# A nanobody against ribosomal RNA methyltransferase J

The target is ribosomal RNA small subunit methyltransferase J from Cellvibrionales, possibly a single domain of it.

Target sequence: MQLAVTAADESHVPAAEALADALAIPYLGVTPEKFINQYPFILRRGDMLQLCATGRKAPGPVGVDFVSGAAAHRRKYGGGKGQQIAKAAGIRSGFYPRIVDATAGLGRDAFVLASLGSEVRMLERNPVVYALLEDGVRRLRQAAEMDRELGPIAERLVLEPRVDSAVAWLAAQEQESIPVIYLDPMFPSRDKSAKVKKEMVAFHEIVGSDEDADGLLEPACAACYYRTVVKRPRLAPDLNGQAPSLRFEGKSGRFDIYTRHGIPG

The site is a short, alanine-rich helix and the loops on either side. The binder is a 116-residue nanobody, numbered sequentially rather than by an antibody scheme.

Starting binder: QVQLQESGGGLVQPGGSLRLSCAASGDLSNVRAEGWYRQSPGKQRELVATITSSGIIAHVYSVKGRFTISRENAKNAWYLQMNSLKPEDTGVYYCHAAFKKKGKSWGQGTQVTVSS

Structure prediction before any mutation:
């Protein structure tokens, strides 16, 4: 699949060229994404890095925006979304375990977990997704200098240097050294006919097939101290064919929980 | 008990090469993954490369294409071939073995210095 980098304007040219070099993909200059039809996708380097599908009816761009998300999430943290993921991860008053999100993607769940109070370390092996995520973390840290509510969240949200296998990274961790491991493996478990938002279609085209998701479970369960949490579509089979200890079902998905040690208290 | 000893560190100019070796003694049948970590001045220890018992390999991206982890099971040894070295590769390199069951093992570390 063809992917190239553009700069949004002249002030972003150096960053766009550096990105193209780092990803070993072409740099196309300062060009609006609407007019680059020879590439089905472009990375547009502006103030926010965005993955843009081209063409007349292309879906909207994909980027990581923790700053606007922080404002929206403040209103939502009294609702059910935060309660389900917190329960799955074992987060509660007085207990905020460190979490590794080994399949961070665009960082949406990791950001929620960090907003809830846990330190979250993110792994992402796909170089394009990693670039989007790195840009989002950078902008969050910049905004946090001027926003007291963002400071603690920015400190808790850490992007691990990119490695090319989450399975091997997890296998290298000392046994029971990570309080909670969070997995949201995407593509092999969810079939083609799923109703996918426009953003996810573009994302799937770039990401493609990823590392064997079933292979994540055993090393994650070995490395965790309290639990490994696996986010699944509601009807998906069990990861690696292994039944979880606990299951929390919601309307659009579920959390399968593989426990090792009990949460304190 | 598994004991680990690194060798092969030293001072090298930018663009140069070094080969680190980790010699292990003891029973490696319980090892889940062998690897290399490094600690740069003022920073935390970080993973550089690892190889699982089933042969799955990972490198941190900053060294991909320049460093290669390999393993010789018959010698209870694994290696880090480091090519095209850069000043930012300077640090103390530790070999590591992660176990399937409770246990861990670290070498004492070997200094790598990349300086013109």
């Amino acid at each position: 699949m063809q992917l190239a980098v553009t700069a949004a304007d002249e002030s972003h040219v150096p960053a766009a060229e550096a990105l193209a070099d780092a990803l070993a993909i072409p740099y196309l200059g300062v060009t609006p994404e609407k007019f680059i039809n020879q590439y089905p996708f472009i990375l547009r380097r502006g103030d926010m890095l965005q993955l843009c599908a081209t063409g007349r009816k292309a879906p909207g761009p994909v980027g990581v925006d923790f700053v606007s998300g922080a404002a929206a999430h403040r209103r939502k943290y009294g609702g059910g979304k935060g309660q389900q993921i917190a329960k799955a991860a074992g987060i509660r008053s007085g207990f905020y375990p460190r979490i590794v999100d080994a399949t961070a993607g665009l960082g949406r769940d990791a950001f929620v977990l960090a907003s809830l109070g846990s330190e979250v370390r993110m792994l992402e092996r796909n170089p394009v997704v990693y670039a989007l995520l790195e840009d989002g973390v950078r902008r969050l840290r910049q905004a946090a200098e001027m926003d007291r509510e963002l400071g603690p969240i920015a400190e808790r949200l850490v992007l691990e240097p990119r490695v090319d296998s989450a399975v091997a990274w997890l296998a290298a961790q000392e046994q029971e050294s990570i309080p909670v491991i969070y997995l949201d493996p995407m593509f092999p478990s969810r079939d083609k006919s799923a109703k996918v938002k426009k953003e996810m279609v573009a994302f799937h085209e770039i990401v493609g097939s990823d590392e064997d998701a079933d292979g994540l479970l055993e090393p994650a369960c070995a490395a965790c101290y309290y639990r490994t949490v696996v986010k699944r579509p509601r009807l998906a089979p069990d990861l690696n064919g292994q039944a979880p200890s606990l299951r929390f079902e919601g309307k659009s998905g579920r959390f399968d929980i593989y426990t090792r040690h009990g949460i304190p208290g | 008990q598994v004991q680990l000893q690194e060798s092969g560190g030293g001072l090298v100019q930018p663009g140069g090469s070094l080969r680190l070796s980790c010699a292990a003694s003891g029973d490696l049948s319980n090892v889940r993954a062998e690897g290399w970590y490094r600690q740069s001045p003022g920073k935390q220890r970080e993973l550089v490369a690892t190889i699982t018992s089933s042969g799955i390999i990972a490198h941190v991206y900053s060294v991909k294409g320049r460093f290669t982890i390999s393993r010789e099971n018959a010698k209870n040894a694994w290696y880090l071939q480091m090519n095209s070295l850069k000043p930012e590769d300077t640090g103390v390199y530790y070999c590591h073995a992660a176990f399937k069951k409770k246990g861990k093992s670290w070498g004492q570390g070997t200094q790598v210095t990349v300086s013109s």

At the outset, the binder's CDR2 and neighboring framework meet the target from Pro161 to Ala172, CDR1 rests on Ala171, and CDR3 reaches Ala172, Glu174 and Gln175. All structures and changes in binding here come from computation, not measurement.

## CDR1 and CDR3 at the end of the helix

Trial 1 gives the binder lysine in place of Arg32, which rests on the target's Ala171, and glycine in place of Lys101, which grazes Gln175. One would expect this variant to bind about as tightly as the starting design, which remains the current lead. Lys32 hydrogen-bonds to the backbone of Gln173, and Gly101 uses its own backbone to bond with Gln175. Losses elsewhere may offset these gains, including the contact of the binder's Leu47 with the target's Trp169.

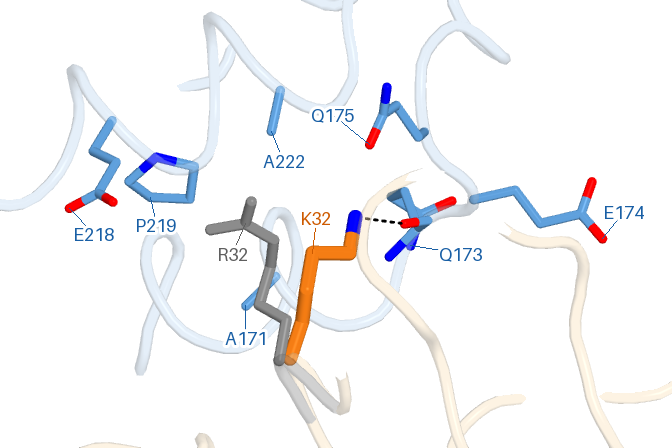
Lysine in place of Arg32 near the target's Ala171 and Gln173, with the old side chain gray, the new one orange and target residues blue. In every panel, a dashed line is a polar contact in that particular model; the discussion ignores those that don't recur across predictions.

Trial 2 again puts glycine in place of Lys101, beside the target's Gln175, now with glutamate in place of Lys104, which forms a salt bridge with Glu174. The pair is a predicted gain for binding and becomes the current lead. Gly101 only brushes Gln175, and Glu104 lies against Glu174 despite their like charges. The binder's Ala33 gains contact with Ala172, but several hydrogen bonds disappear, so the contacts do not explain the improvement.

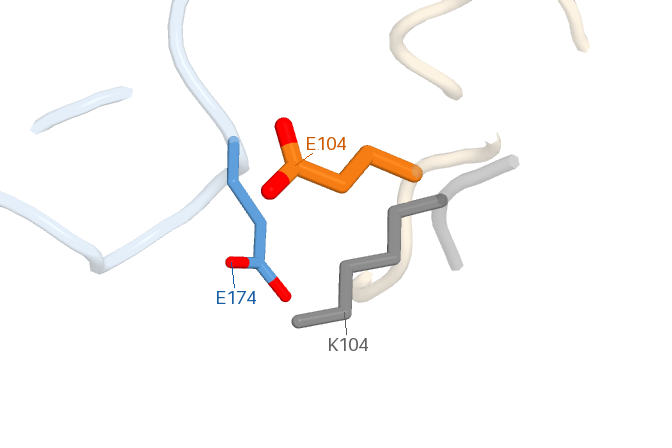
Glutamate in place of Lys104 beside the target's Glu174.

Trial 3 combines lysine in place of Arg32 with tyrosine in place of Lys100. In this lead, Arg32 bonds to the target's backbone at Ala171 and Gln173, while Lys100 skims Gln175. Relative to the current lead, the variant is predicted to be a better binder, and both swaps carry forward. Lys32 keeps the Gln173 bond and still leans on Ala171, while Tyr100 extends lightly to Glu218. That reach may help, though neither swap is tested alone.

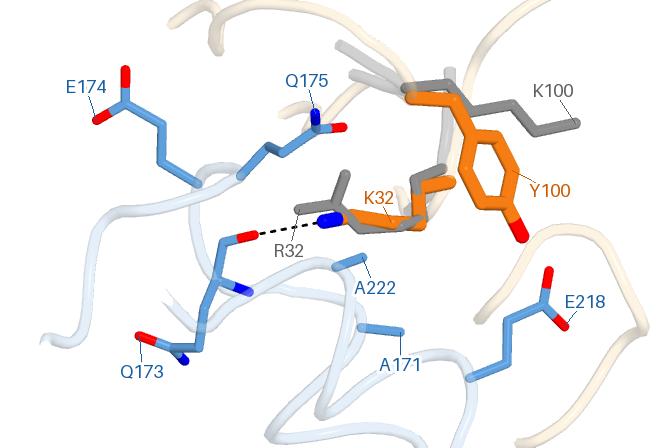
Lysine in place of Arg32 and tyrosine in place of Lys100, with the target's Ala171, Gln173, Gln175 and Glu218.

Trial 4 restores lysine in place of both Gly101, whose backbone now bonds to the target's Gln175, and Glu104, which lies against Glu174. With these swaps, computed binding comes out about equal to the current lead's, so the lead stands. Lys101 makes only slight contact, and Lys104 touches Glu174 without recovering its salt bridge. The advantage seen in trial 2 therefore seems to depend on the surrounding sequence.

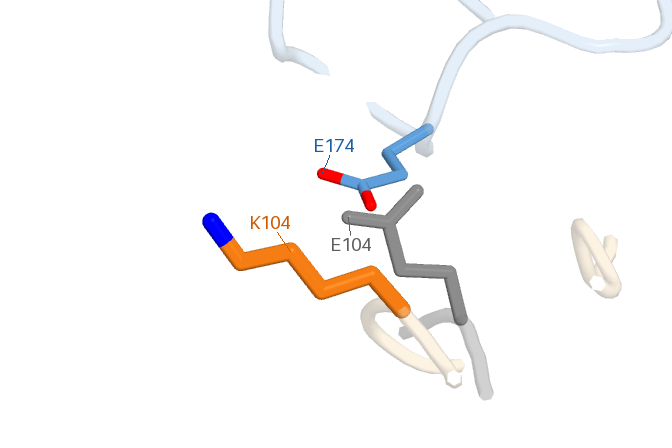
Lysine in place of Glu104 next to the target's Glu174.

Trial 5 places tyrosine where His96 lightly touches the target's Ala172, and isoleucine where Lys102 grazes Gln175. One would expect the variant to bind far more weakly than the current lead, and it is set aside. Tyr96 presses on Ala172 and Ile102 stays peripheral, but the binder's Lys32 loses its packing against Ala171, as does Ala33 against Ala172. The larger ring may prop CDR1 away from the helix.

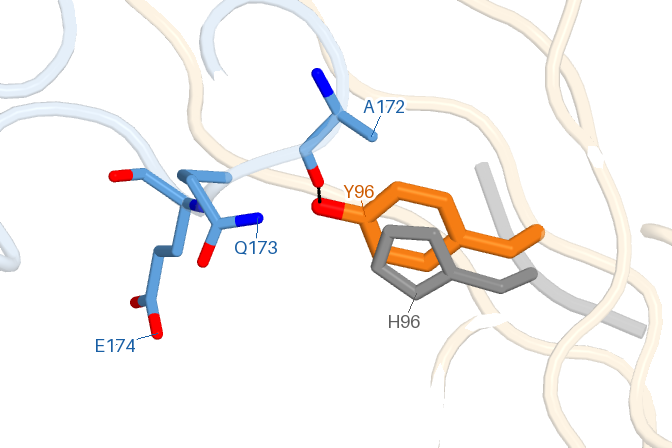
Tyrosine in place of His96 near the target's Ala172, Gln173 and Glu174.

## CDR2 and the CDR3 loop

Trial 6 introduces glutamate in place of Ile57, on the fringe of the target's Asp164, Ser165 and Ala168, and proline in place of Gly103, which skims Glu174. Together they are a predicted gain for binding, and the variant becomes the current lead. Both new residues remain marginal to the interface. Elsewhere, the binder's Tyr100 now hydrogen-bonds to Glu218 and rests on Ala222, and the backbone of Glu104 bonds to Glu174. Proline restricts backbone motion and may hold CDR3 in a useful shape, although Glu57 could also contribute.

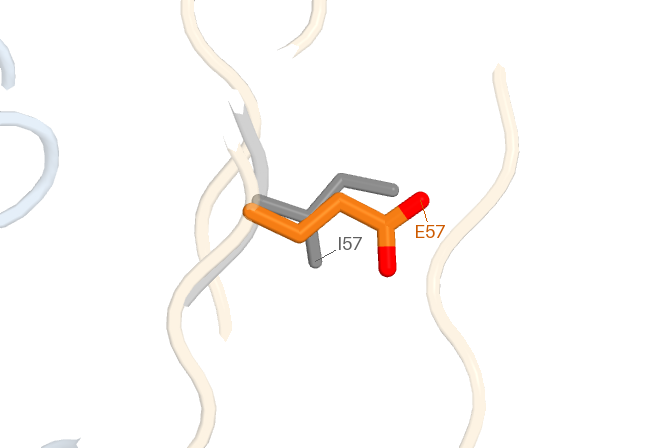
Glutamate in place of Ile57, with no target residue close enough to be drawn.

Trial 7 uses glutamate in place of Thr50, which sits on the target's Ala168 and Ala172, and leucine in place of Glu104, the neighbor of Glu174. Relative to the current lead, this makes a much poorer binder in the prediction and is dropped. No reliable bound arrangement emerges. Burying a carboxylate against two alanines would be costly, which makes Glu50 a plausible cause, but Leu104 cannot be cleared.

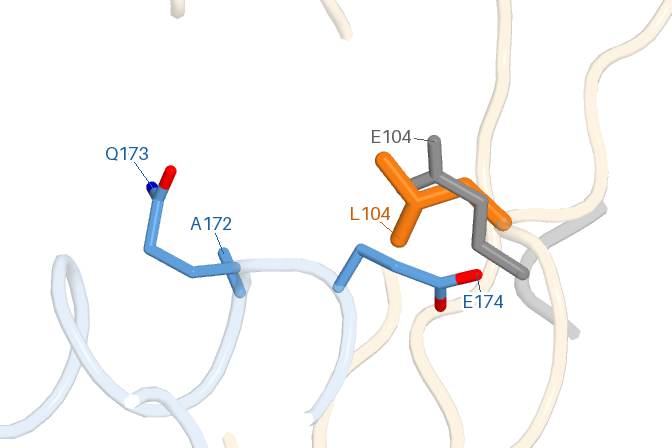
Leucine in place of Glu104, laid onto the lead's pose near the target's Ala172, Gln173 and Glu174.

Trial 8 has valine in place of Lys102, whose backbone now bonds to the target's Gln175, and glutamate in place of Pro103, which brushes Glu174 and Gln175. With this pair, predicted binding comes out far weaker than for the current lead, which is kept. The variant has no dependable placement on the target. Removing proline may loosen the loop, and the added negative charge may be unwelcome near Glu174.

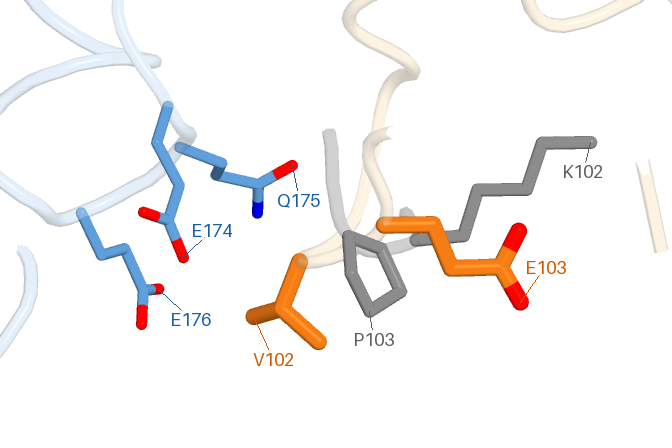
Valine in place of Lys102 and glutamate in place of Pro103, by the target's Glu174, Gln175 and Glu176.

## The helix face and its rim

Trial 9 puts isoleucine in place of Ala33, which nestles against the target's Ala171 and Ala172, and leucine in place of His96, at the edge of Ala172. One would expect much weaker binding than for the current lead, so neither is retained. The modelled complex is too uncertain to read contacts from. Alanines facing one another allow a very close approach, and a branched side chain at position 33 may prevent it.

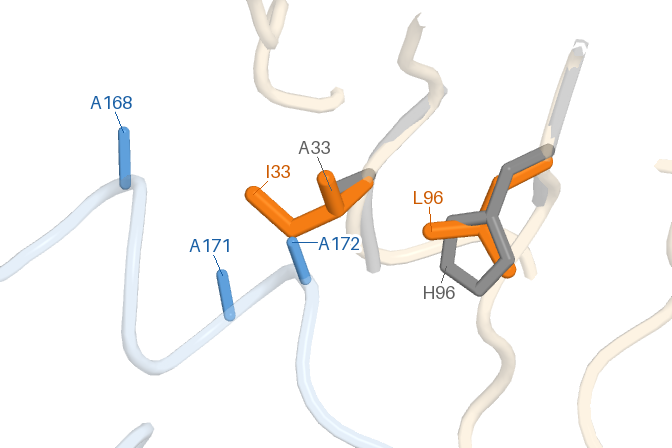
Isoleucine in place of Ala33 and leucine in place of His96, laid onto the lead's pose by the target's Ala168, Ala171 and Ala172.

Trial 10 tests leucine in place of Ile56, which skirts the target's Ser165, Val167 and Ala168, and proline in place of Gly101, a backbone partner of Gln175. The combination is a large predicted loss for binding and is discarded. Leu56 fits more closely against Val167 and Ala168, and the binder's Tyr100 settles on Gln175. However, Pro101 lacks the backbone bond, Tyr100 loses its bond to Glu218, and CDR1 lifts off Ala171. Proline has no amide hydrogen and may redirect the loop, though Leu56 could also shift the fit.

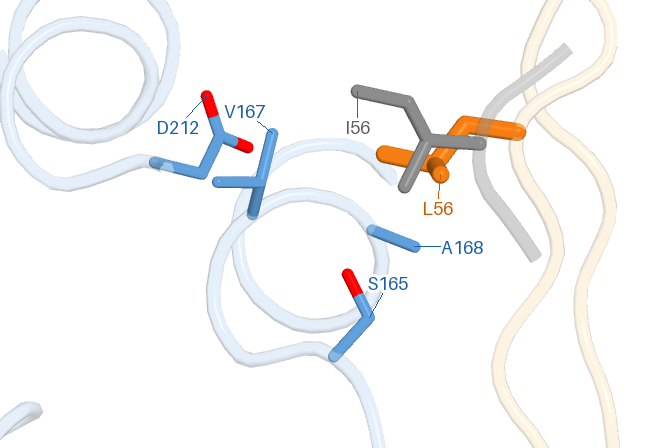
Leucine in place of Ile56 among the target's Ser165, Val167, Ala168 and Asp212.

Trial 11 repeats isoleucine in place of Ala33, facing the target's Ala171 and Ala172, and adds tryptophan in place of Tyr100, which engages Glu218 and Ala222. Relative to the current lead, the variant is computed to be a far poorer binder and is not kept. Its position on the target is unresolved. A second loss with Ile33 strengthens the suspicion of crowding, but tryptophan also removes the hydroxyl that can bond to Glu218.

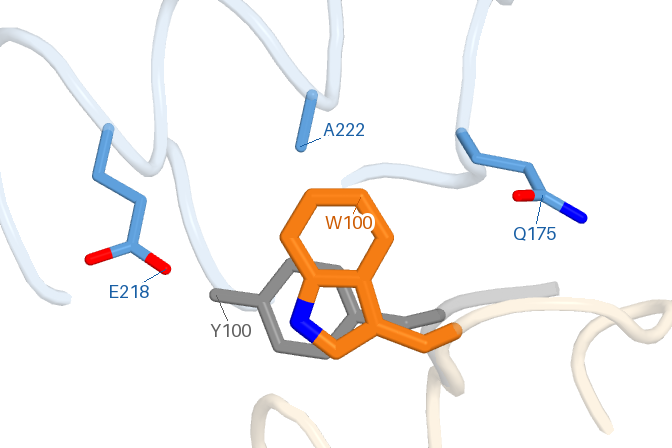
Tryptophan in place of Tyr100, laid onto the lead's pose near the target's Gln175, Glu218 and Ala222.

Trial 12 brings valine in place of Ala58, which abuts the target's Ser165, and leucine in place of Phe99, which grazes Gln175. With these swaps, modelled binding comes out much weaker than for the current lead, which stays. No trustworthy complex is found. Valine may be too bulky beside Ser165, or the phenylalanine ring may be needed to support CDR3.

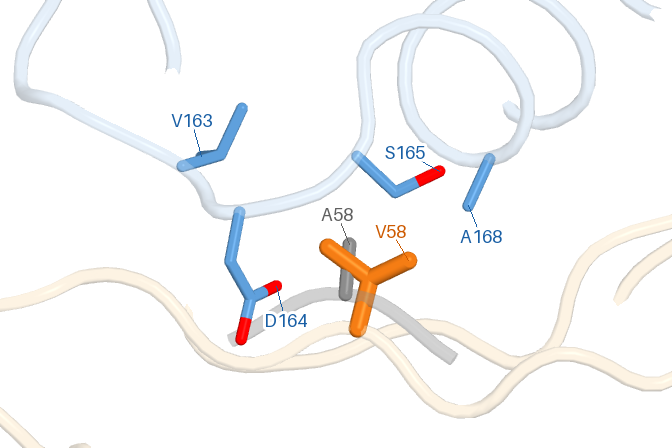
Valine in place of Ala58, laid onto the lead's pose by the target's Val163, Asp164, Ser165 and Ala168.

Trial 13 puts leucine in place of Lys32, which touches the target's Ala171 and bonds to the backbone of Gln173, and threonine in place of Ile56, near Ser165, Val167 and Ala168. One would expect this variant to bind far more weakly, and the current lead is unchanged. Leu32 only skims Ala171, Thr56 no longer reaches Val167, and the binder's Tyr100 loses its bond to Glu218. Backbone carbonyls at the end of a helix welcome a positively charged donor, which arginine and lysine supply and leucine cannot. That may account for part of the loss.

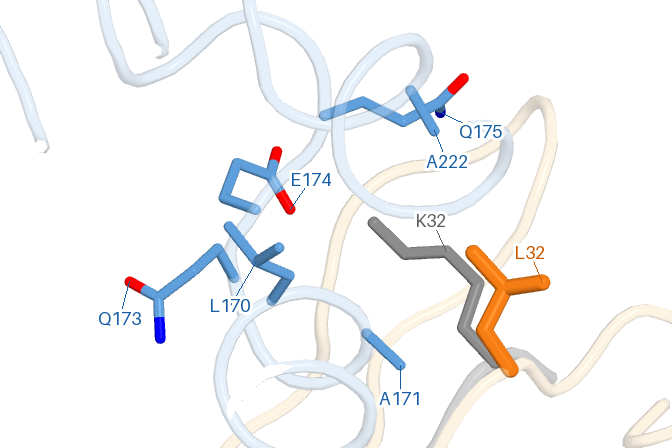
Leucine in place of Lys32 near the target's Leu170, Ala171, Gln173 and Ala222.

## Around the target's Ala168 and Ala172

Trial 14 sets proline in place of Glu57, peripheral to the target's Asp164, Ser165 and Ala168, and leucine in place of Ala98, which lies directly on Ala172. The pair is a large loss for predicted binding and goes no further. The binder cannot be placed with any certainty. Leucine may overfill the space over Ala172, while proline could distort the CDR2 strand.

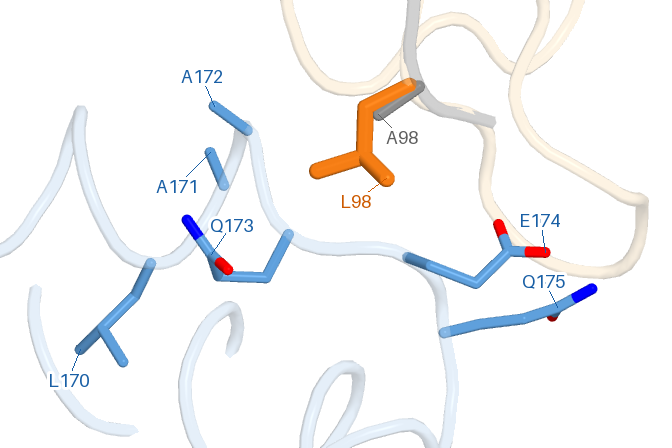
Leucine in place of Ala98, laid onto the lead's pose against the target's Ala171, Ala172 and Gln173.

Trial 15 has serine in place of Thr50, over the target's Ala168 and Ala172, and aspartate in place of Ala58, against Ser165. Relative to the current lead, these swaps are predicted to make a much poorer binder, and both are dropped. The bound geometry is again uncertain. Serine gives up a methyl group that can cover the alanines, and aspartate would bring bulk and negative charge near the target's Asp164.

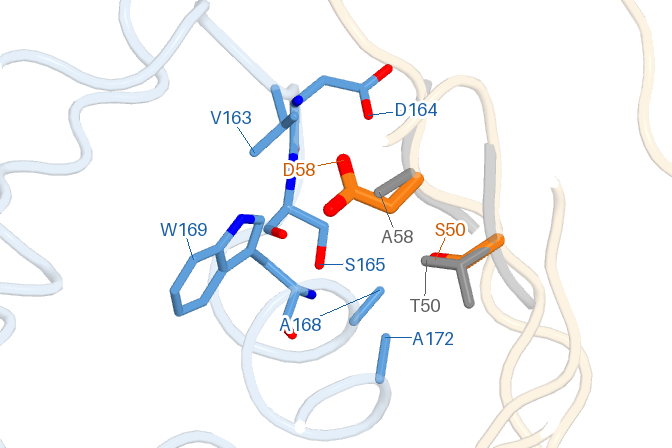
Serine in place of Thr50 and aspartate in place of Ala58, laid onto the lead's pose by the target's Asp164, Ser165, Ala168 and Ala172.

Trial 16 uses isoleucine in place of Thr50, over the same two alanines, and glutamine in place of Gly101, whose backbone bonds to the target's Gln175. With this pair, predicted binding comes out about equal to the current lead's, and the lead stands. Ile50 covers Ala168 and Ala172, Gln101 preserves the backbone bond, and the binder's Leu47 gains contact with Val163. Position 50 seems to suit a branched, uncharged side chain, with the hydroxyl dispensable.

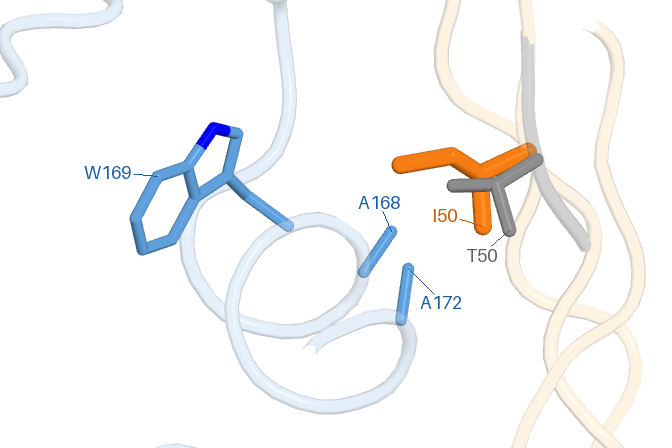
Isoleucine in place of Thr50 facing the target's Ala168, Trp169 and Ala172.

## The whole interface

The best design comes from trial 6 and differs from the start by Lys32, Glu57, Tyr100, Gly101, Pro103 and Glu104. It is predicted to bind far better than the starting nanobody, with a confidently modelled interface.

Final binder: QVQLQESGGGLVQPGGSLRLSCAASGDLSNVKAEGWYRQSPGKQRELVATITSSGIEAHVYSVKGRFTISRENAKNAWYLQMNSLKPEDTGVYYCHAAFYGKPESWGQGTQVTVSS

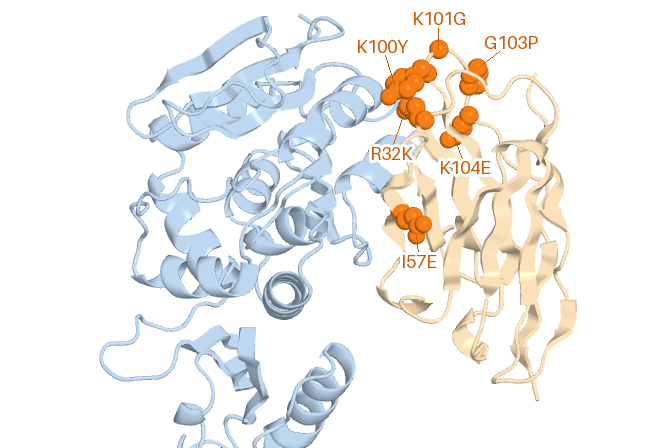
The final complex, with the target pale blue, the binder pale orange and side chains that differ from the start as orange spheres.

Because the swaps come in pairs, preferences at single positions are inferences. The predictions favor a close fit over the target's Ala168, Ala171, Ala172 and Ser165: alanine at binder positions 33, 58 and 98, and threonine or isoleucine at 50, alongside Thr52. On one flank, the binder's His59 and Tyr61, untested here, use their backbones to hold the target's Asp164 and Arg162.

On the other flank, the predictions favor lysine or arginine at binder position 32 for the Gln173 backbone, and tyrosine at 100 for Glu218 and Ala222. CDR3 holds Glu174 and Gln175 through backbone bonds, plausibly helped by Pro103. Its shape appears to matter more than a salt bridge, since position 104 accepts either charge and 101 accepts glycine, lysine or glutamine.

The predictions argue against bulk over the alanine face, glutamate or serine at binder position 50, a nonpolar residue at 32 and proline at 101. Every variant that replaces the binder's Ile56, His96 or Lys102 also fares much worse, so these are best left in place.